Replacing residues in a nanobody against Immunity protein 8

The target is Immunity protein 8 from Pasteurellaceae: MRAELKFIDFNGNIATKEDAQLLMCNPEYYLPLCLAIGEKDVDGSDYFYVDVYSLEYIEKKKVFLGSKSIVCSLDDFDELENQIREIISSIEGNFWEDILKILRELFRWEYEDHKFLEMP

The starting binder is a nanobody, numbered sequentially along its chain: QVQLVETGGGLVQPGGSLKLSCAASGSISSFLILGWYRQAPGKQRELVATMLISGKTKSEDSVKGRFTISRDNAKNTVYLQMNSLKPEDTAVYYCNAALYDGGRYDYWGQGTQVTVSS

In silico complex, binder last:
């Protein structure tokens, strides 16, 4: 089975893709993304979170301790989305649990801290 | 505050060309996105083409290959070259310039009429 990006959603002050595109035109930007990821050709998804930082944003911090992050030199949201889609589509496993382990290394799963969840 | 004024609209035959100009009262080099929108009677305003501050351009599918956005920073002017015009391109065309400073800020021109009629 294979992972698939179903859509990207936005939180907080960024409400739309058009707002994200405008933000990315700043040399320094921080763009938090909500990724809806599920099984290829199967309805349903879980939410995964990733923080996108522009290269100039990171340079201004001087020291960056990254977790669940993308450092991006792009100013085009469609290009960023396409590259995220390609990365996710390359993730395969025999079971969803195998895929989920990989996804949780790259992104913050919406249920990361739930104690009541059964093991995937 | 920057003011935007569109010119170059008019009546043109199908298959013809027009070049729209958008003169800004101040510098356009600091705007993050420059754009052209259009509104046909009874319809919502729709995006036609944008230019990112990097110089990268994007066009909507309905005009791709026919319309080209450009700019001249020295003249503080944004252009829309419109080729192979069709009756369905008939609309008021608006220039837009956008910034992001804690939120989205937009500046709009008053619009210029383009009529494509046989």
């Amino acid at each position: 089975m294979r992972a698939e990006l179903k859509f990207i959603d936005f939180n907080g002050n960024i409400a739309t893709k058009e707002d994200a595109q405008l933000l990315m035109c700043n040399p320094e930007y921080y763009l938090p993304l909500c990724l809806a990821i599920g099984e290829k050709d199967v309805d349903g998804s879980d939410y995964f979170y990733v923080d996108v930082y522009s290269l100039e944003y990171i340079e201004k911090k001087k020291v960056f301790l990254g977790s669940k992050s993308i450092v991006c030199s792009l100013d085009d949201f469609d290009e960023l989305e396409n590259q995220i889609r390609e990365i996710i589509s390359s993730i395969e496993g025999n079971f969803w649990e195998d895929i989920l382990k990989i996804l949780r290394e790259l992104f913050r799963w919406e249920y990361e801290d739930h104690k009541f969840l059964e093991m995937p | 505050q920057v003011q935007l004024v569109e010119t170059g609209g008019g009546l043109v035959q199908p298959g013809g060309s027009l070049k729209l100009s958008c003169a800004a009262s101040g510098s356009i080099s600091s705007f993050l996105i420059l754009g052209w929108y259009r509104q046909a009677p009874g319809k919502q305003r729709e995006l036609v083409a944008t230019m990112l501050i990097s110089g990268k351009t994007k066009s909507e599918d309905s005009v791709k290959g026919r319309f080209t956005i450009s700019r001249d920073n020295a003249k503080n002017t944004v252009y829309l070259q419109m080729n192979s015009l069709k009756p369905e391109d008939t609309a008021v065309y608006y220039c837009n310039a956008a910034l992001y400073d804690g939120g989205r800020y937009d500046y709009w021109g008053q619009g210029t009429q383009v009529t494509v009629s046989s």

None of these binders has been made or tested, so every structure and binding effect is a prediction.

The first design combines Leu32Thr in the binder's CDR1 loop with Leu52Val in CDR2. Leu32 rests against target Leu22, Cys25 and Asn26, and Leu52 against target Gln21, Cys25 and Asp75. With both replacements, binding is expected to fall sharply, so the starting sequence remains the working design. No reliable bound arrangement emerges; the shorter side chains may leave gaps.

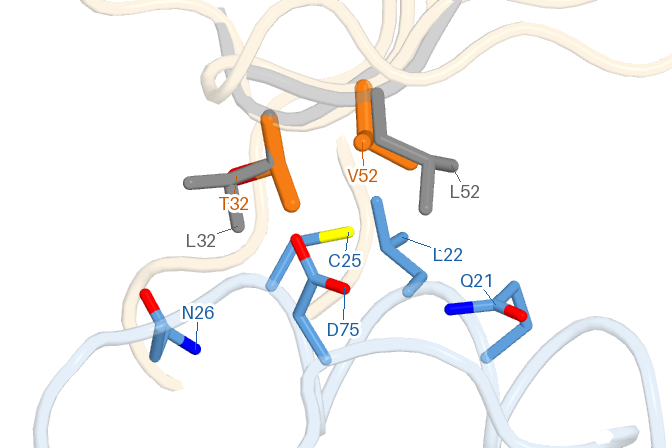
Leu32Thr and Leu52Val are overlaid on the earlier pose near target Leu22, Cys25 and Asp75, with old side chains gray, new ones orange and target residues blue. Only one of the repeated predictions is pictured each time, with dashes for its possible hydrogen bonds; only those that persist from model to model count as bonds in the text.

Leu32Gln alone changes the leucine beside target Leu22, Cys25 and Asn26. According to the structural model, it decreases binding. The binder cannot be placed with confidence, and the longer glutamine may fit this spot poorly.

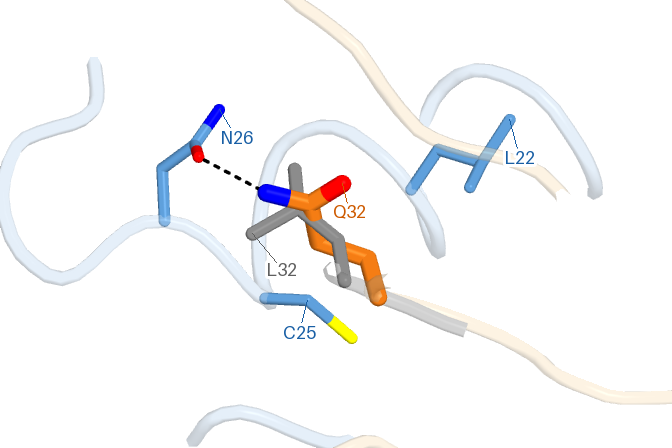
Leu32Gln is shown with target Leu22, Cys25 and Asn26.

Leu32Ser revisits that site alongside Lys56Ser in CDR2, where the lysine forms salt bridges with target Asp76 and Glu79. After these replacements, the binder is predicted to hold on far more loosely than the working design. Its placement is uncertain, and lost packing and lost charge could both contribute.

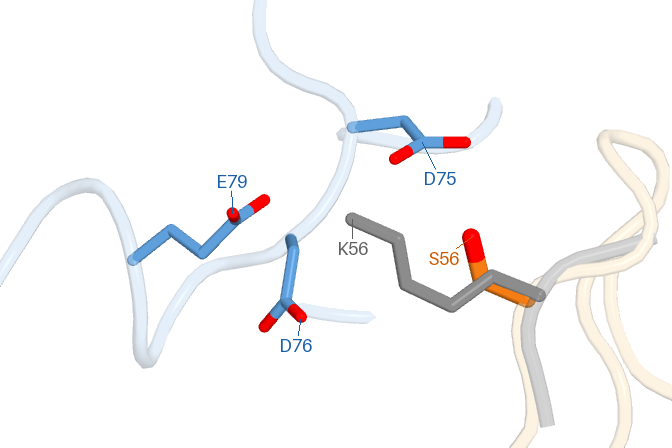
Lys56Ser is overlaid on the earlier pose near target Asp75, Asp76 and Glu79.

Next comes Ile33Met, at a CDR1 position touching target Gln21, Leu22 and Cys25. Predicted binding is enhanced, and this becomes the working design. Methionine touches the same residues, so the contacts do not explain the gain, though its flexible, unbranched chain may settle against them more comfortably.

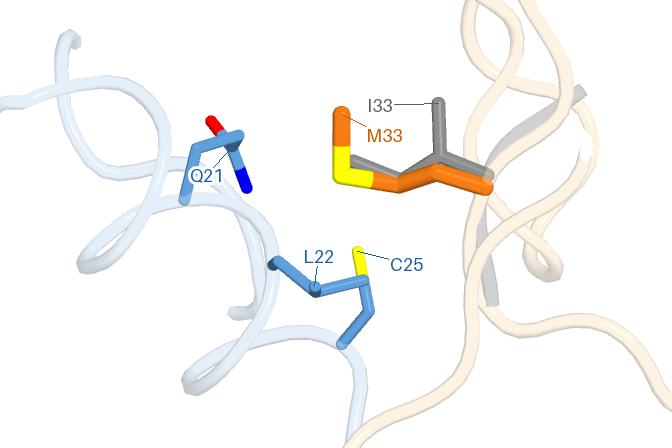
Ile33Met is shown with target Gln21, Leu22 and Cys25.

Tyr100Ser changes a CDR3 residue lying against target Leu22 and Leu23. If it is applied, computed binding drops steeply. No dependable complex results, probably because serine cannot cover these hydrophobic leucines as an aromatic ring does.

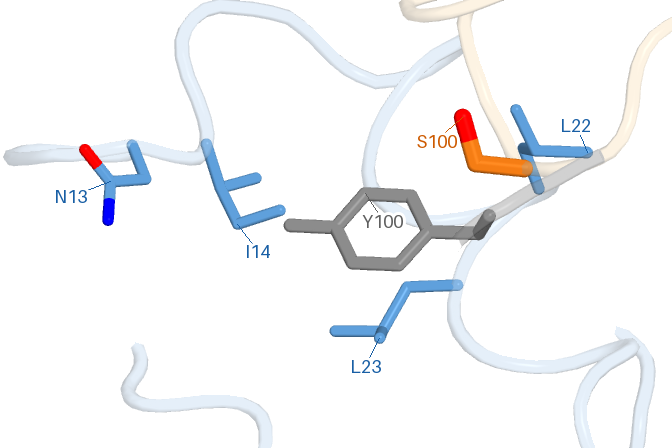
Tyr100Ser is overlaid on the earlier pose near target Leu22 and Leu23.

Leu32Asn, Leu52Tyr, Tyr100Trp and Tyr105Leu arrive together. In the working design, Leu32 touches target Leu22 and Cys25, Leu52 touches target Gln21, Cys25 and Asp75, and Tyr100 covers the target leucines, while Tyr105 in CDR3 has no lasting contact. The combination improves predicted binding and is carried forward.

Asn32 keeps its neighbors and adds a hydrogen bond to target Asn26. Tyr52 hydrogen-bonds to target Gln21 and Asp76, Trp100 extends onto target Asn13, Ile14 and Asp19, and Leu105 has no steady partner. Nearby, binder Lys56 switches from target Asp76 to Asp75, binder Lys58 loses its hydrogen bond to target Gln21, and binder Arg104 gains one to the backbone of target Glu18. Adding hydrogen bonds while preserving packing may help, but this design isolates no single replacement.

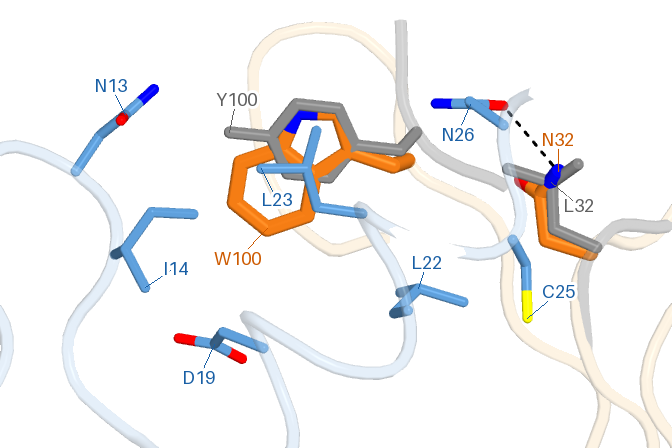
Tyr100Trp and Leu32Asn are shown with target Ile14, Leu22, Leu23 and Asn26.

Tyr52Leu restores leucine where tyrosine bonds to target Gln21 and Asp76. Binding is expected to decrease relative to the working design. Leucine touches only target Gln21 and Cys25, and although the binder's lysines regain their earlier partners, the tyrosine's reach and hydroxyl appear to be worth more.

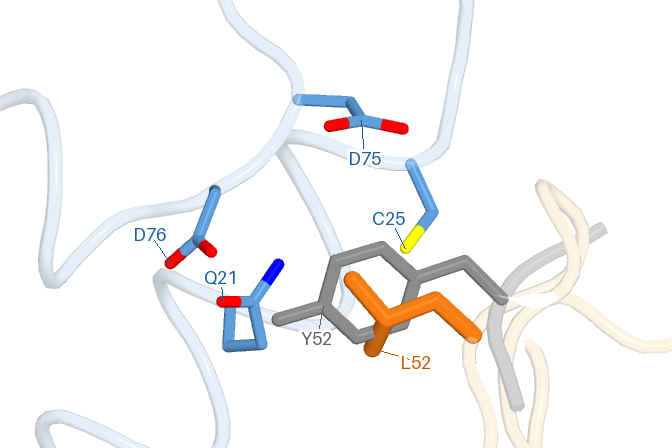
Tyr52Leu is shown with target Gln21, Cys25 and Asp76.

Asn32Lys changes the partner of target Asn26, while Arg104Gln changes a CDR3 arginine that forms a salt bridge with target Asp19 and contacts Glu18 and Leu22. According to the model, the pair greatly decreases binding. No convincing pose is found; a broken salt bridge, an overlong lysine or both may be responsible.

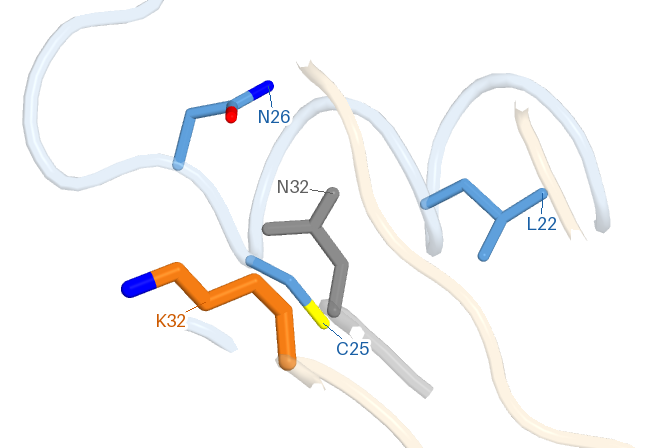
Asn32Lys is shown with target Leu22, Cys25 and Asn26.

Another design combines Met33Ile, Tyr52Ile, Leu99Ser and Trp100Tyr. Met33 and Tyr52 both meet target Gln21 and Cys25, Leu99 in CDR3 grazes target Leu22, and Trp100 covers the patch around target Leu23. Afterward, the binder is predicted to grip much more loosely. Ile33 loses target Cys25, Ile52 makes no hydrogen bonds, and Tyr100 covers less surface, although its backbone bonds to target Asn26. Ser99 remains peripheral. The earlier single replacements suggest that positions 33 and 52 account for some of the loss.

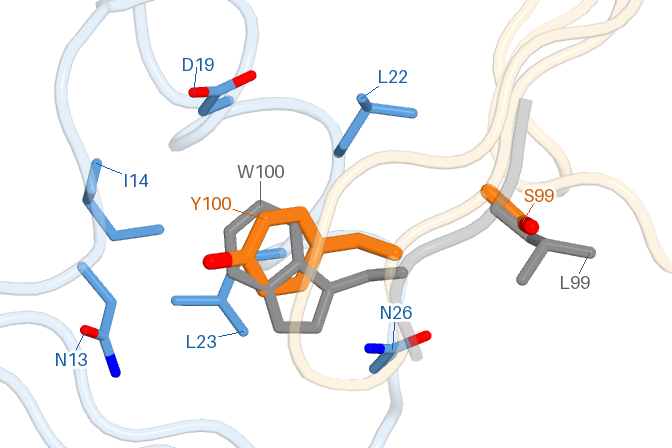
Trp100Tyr and Leu99Ser are shown with target Ile14, Leu22, Leu23 and Asn26.

Met33Gly, Tyr52Leu, Ala98Ile and Trp100Glu are examined together. Met33, Trp100 and the CDR3 residue Ala98 all touch target Leu22, while Tyr52 bonds to target Gln21 and Asp76. Predicted binding is severely diminished, with no trustworthy pose. Stripping hydrophobic cover and putting a negative charge near target Asp19 are plausible causes.

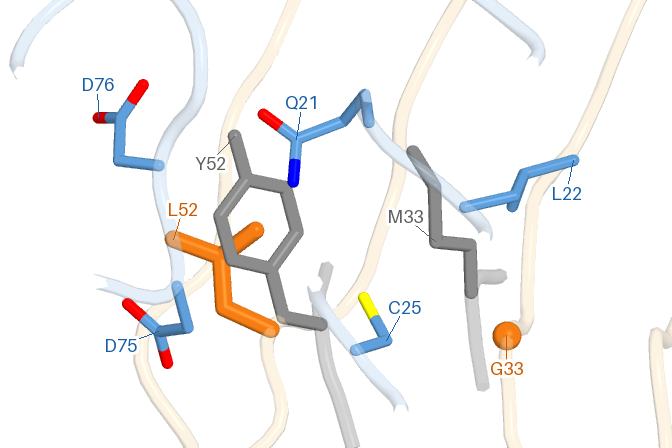
Tyr52Leu and Met33Gly are shown with target Gln21, Leu22, Cys25 and Asp76.

Leu99Thr and Asp106Glu both lie in CDR3, where Leu99 only brushes target Leu22 and Asp106 has no steady partner. If they are applied, computed binding goes up, and both join the working design. Neither new side chain engages the target more, but binder Asn32 gains a hydrogen bond to the backbone of target Leu22, and the backbone of binder Trp100 gains one to target Asn26. The benefit may be indirect, through the way the loop sits.

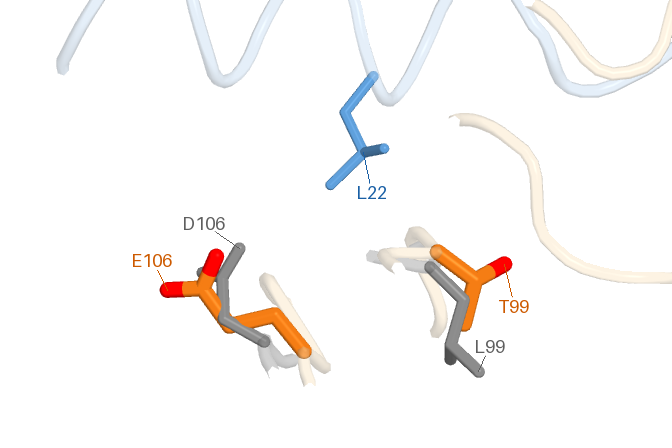
Leu99Thr and Asp106Glu are shown with target Leu22.

Gly102Leu and Arg104Gln change a CDR3 glycine skimming target Asn13 and the arginine contacting target Asp19 and Leu22. The pair greatly weakens predicted binding, leaving the complex unresolved. Neutral glutamine cannot keep the salt bridge, and leucine may restrict a loop that relies on glycine's flexibility.

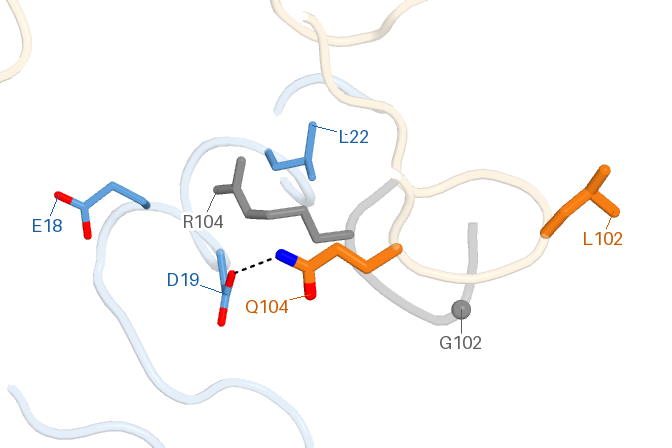
Arg104Gln and Gly102Leu are shown with target Glu18, Asp19 and Leu22.

Arg104Glu alone reverses the charge paired with target Asp19. Binding is expected to fall far below that of the working design. No reliable contacts can be read, but glutamate probably turns attraction into repulsion beside target Glu18 and Asp19.

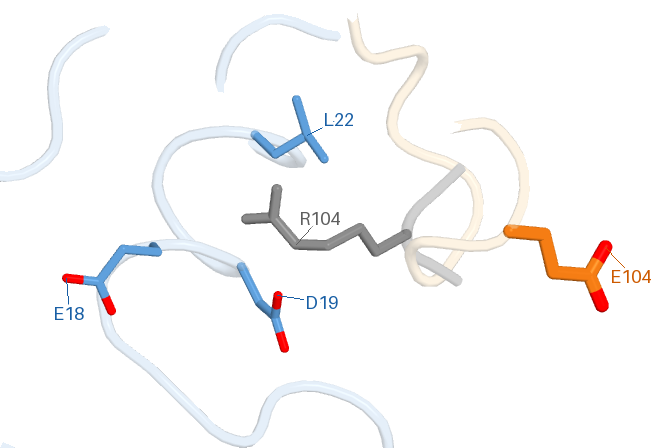
Arg104Glu is overlaid on the earlier pose near target Glu18, Asp19 and Leu22.

Tyr52His and Lys56His alter the tyrosine bonded to target Gln21 and Asp76 and the lysine paired with target Asp75 and Glu79. In the model, they decrease binding substantially. His52 touches target Cys25 and Asp76 without hydrogen bonds, and His56 hardly reaches the aspartates. Being shorter and mostly uncharged, histidine may be ill suited to either role.

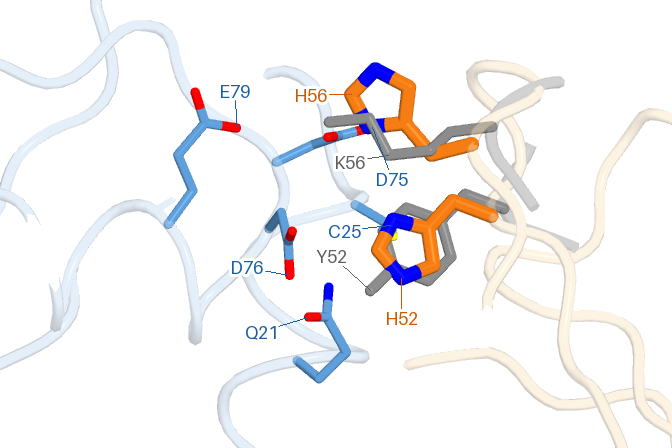
Tyr52His and Lys56His are shown with target Gln21, Asp75, Asp76 and Glu79.

Tyr52Trp enlarges the ring that meets target Gln21, Cys25, Asp75 and Asp76. After it, the binder is predicted to hold on more loosely. Tryptophan keeps those neighbors but loses the hydrogen bonds, and binder Lys58 loses its salt bridge to target Asp78. Aromatic bulk alone seems insufficient here.

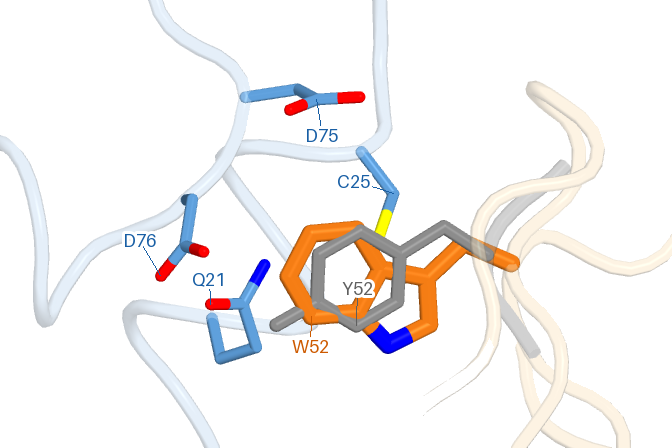
Tyr52Trp is shown with target Gln21, Cys25, Asp75 and Asp76.

Next come Asn32Asp, Tyr52His, Ser54Thr and Ala98Asp. Asn32 hydrogen-bonds to target Leu22 and Asn26, Tyr52 to target Gln21 and Asp76, and Ser54 in CDR2 to target Asp75, while Ala98 rests on target Leu22. Predicted binding is greatly diminished, and no clear pose emerges. Burying new negative charges against a leucine could be costly, though the effects cannot be separated.

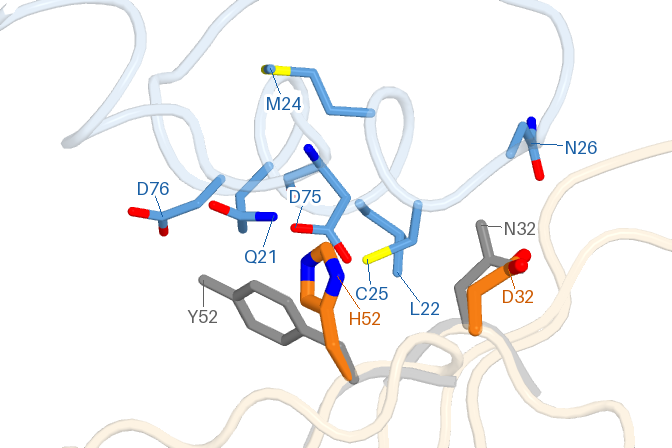
Tyr52His and Asn32Asp are overlaid on the earlier pose near target Gln21, Leu22, Asn26 and Asp76.

Gly102Thr and Arg104Gly replace the glycine near target Asn13 and the arginine on target Asp19 and Leu22. If both are applied, computed binding drops sharply. The binder's position is uncertain, as in every other design lacking Arg104, which again points to that side chain.

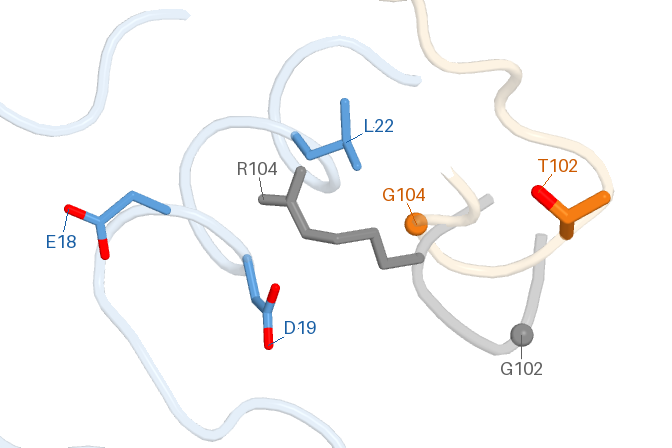
Arg104Gly and Gly102Thr are overlaid on the earlier pose near target Glu18, Asp19 and Leu22.

Trp100Tyr alone changes the ring covering target Asn13, Ile14, Asp19, Leu22 and Leu23. It has essentially no effect on predicted binding, and the working design keeps tryptophan. Tyrosine retains all these contacts except Asn13, suggesting that either ring covers the important surface.

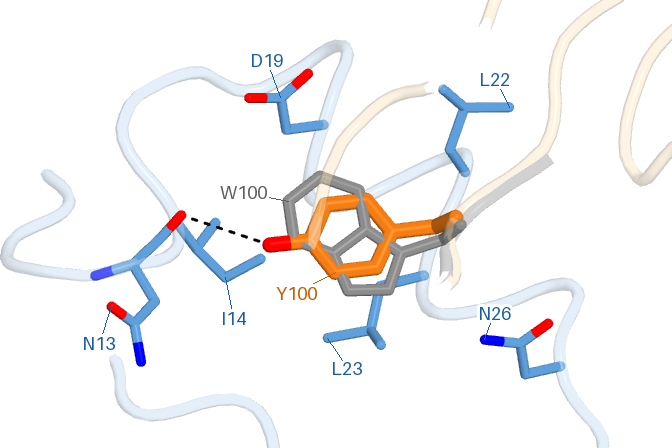
Trp100Tyr is shown with target Asn13, Ile14, Leu22 and Leu23.

Lys58Asn replaces the CDR2 lysine that forms salt bridges with target Asp76 and Asp78. Binding is expected to decrease greatly relative to the working design. Asparagine makes no lasting contact, probably because it lacks both the reach and the charge.

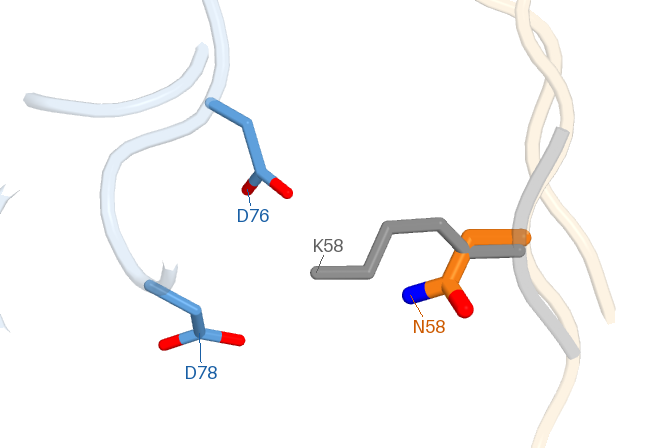
Lys58Asn is shown with target Asp76 and Asp78.

The best design overall carries Leu32Asn, Ile33Met, Leu52Tyr, Leu99Thr, Tyr100Trp, Tyr105Leu and Asp106Glu. It is predicted to bind far better than the start, with moderate confidence in its modelled interface.

Its sequence is: QVQLVETGGGLVQPGGSLKLSCAASGSISSFNMLGWYRQAPGKQRELVATMYISGKTKSEDSVKGRFTISRDNAKNTVYLQMNSLKPEDTAVYYCNAATWDGGRLEYWGQGTQVTVSS

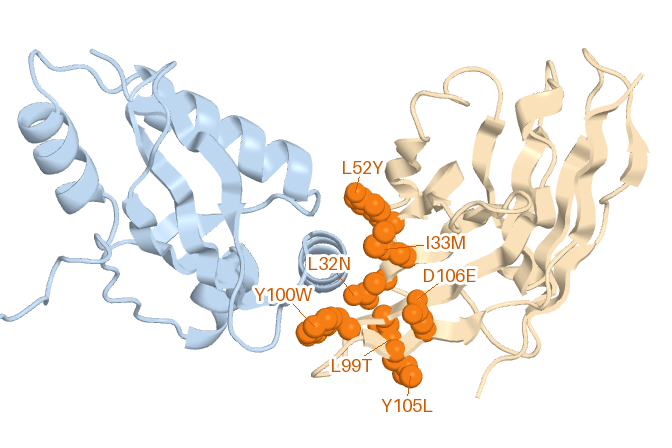
The whole final complex shows the target in pale blue and the binder in pale orange, with side chains that differ from the start as orange spheres.

The predictions favor a binder that covers the target's helical patch around Leu22, Leu23 and Cys25 and meets the flanking acidic residues with positive charge. On the patch, they favor methionine at binder position 33 and tryptophan or tyrosine at 100. At 52 they prefer tyrosine, which both packs and hydrogen-bonds, over leucine or tryptophan. Binder Asn32, Ser54 and Ala98 complete the contact surface, and Thr99 with Glu106 may help indirectly, though none of these is assessed alone.

For charge, the predictions favor binder Arg104 opposite target Asp19 and binder Lys58 opposite target Asp76 and Asp78, with less direct support for binder Lys56 opposite target Asp75 and Glu79. They argue against neutralizing or reversing these charges, shrinking position 100 to a small polar residue, putting glutamine at 32 and, more tentatively, placing acidic side chains against the hydrophobic patch.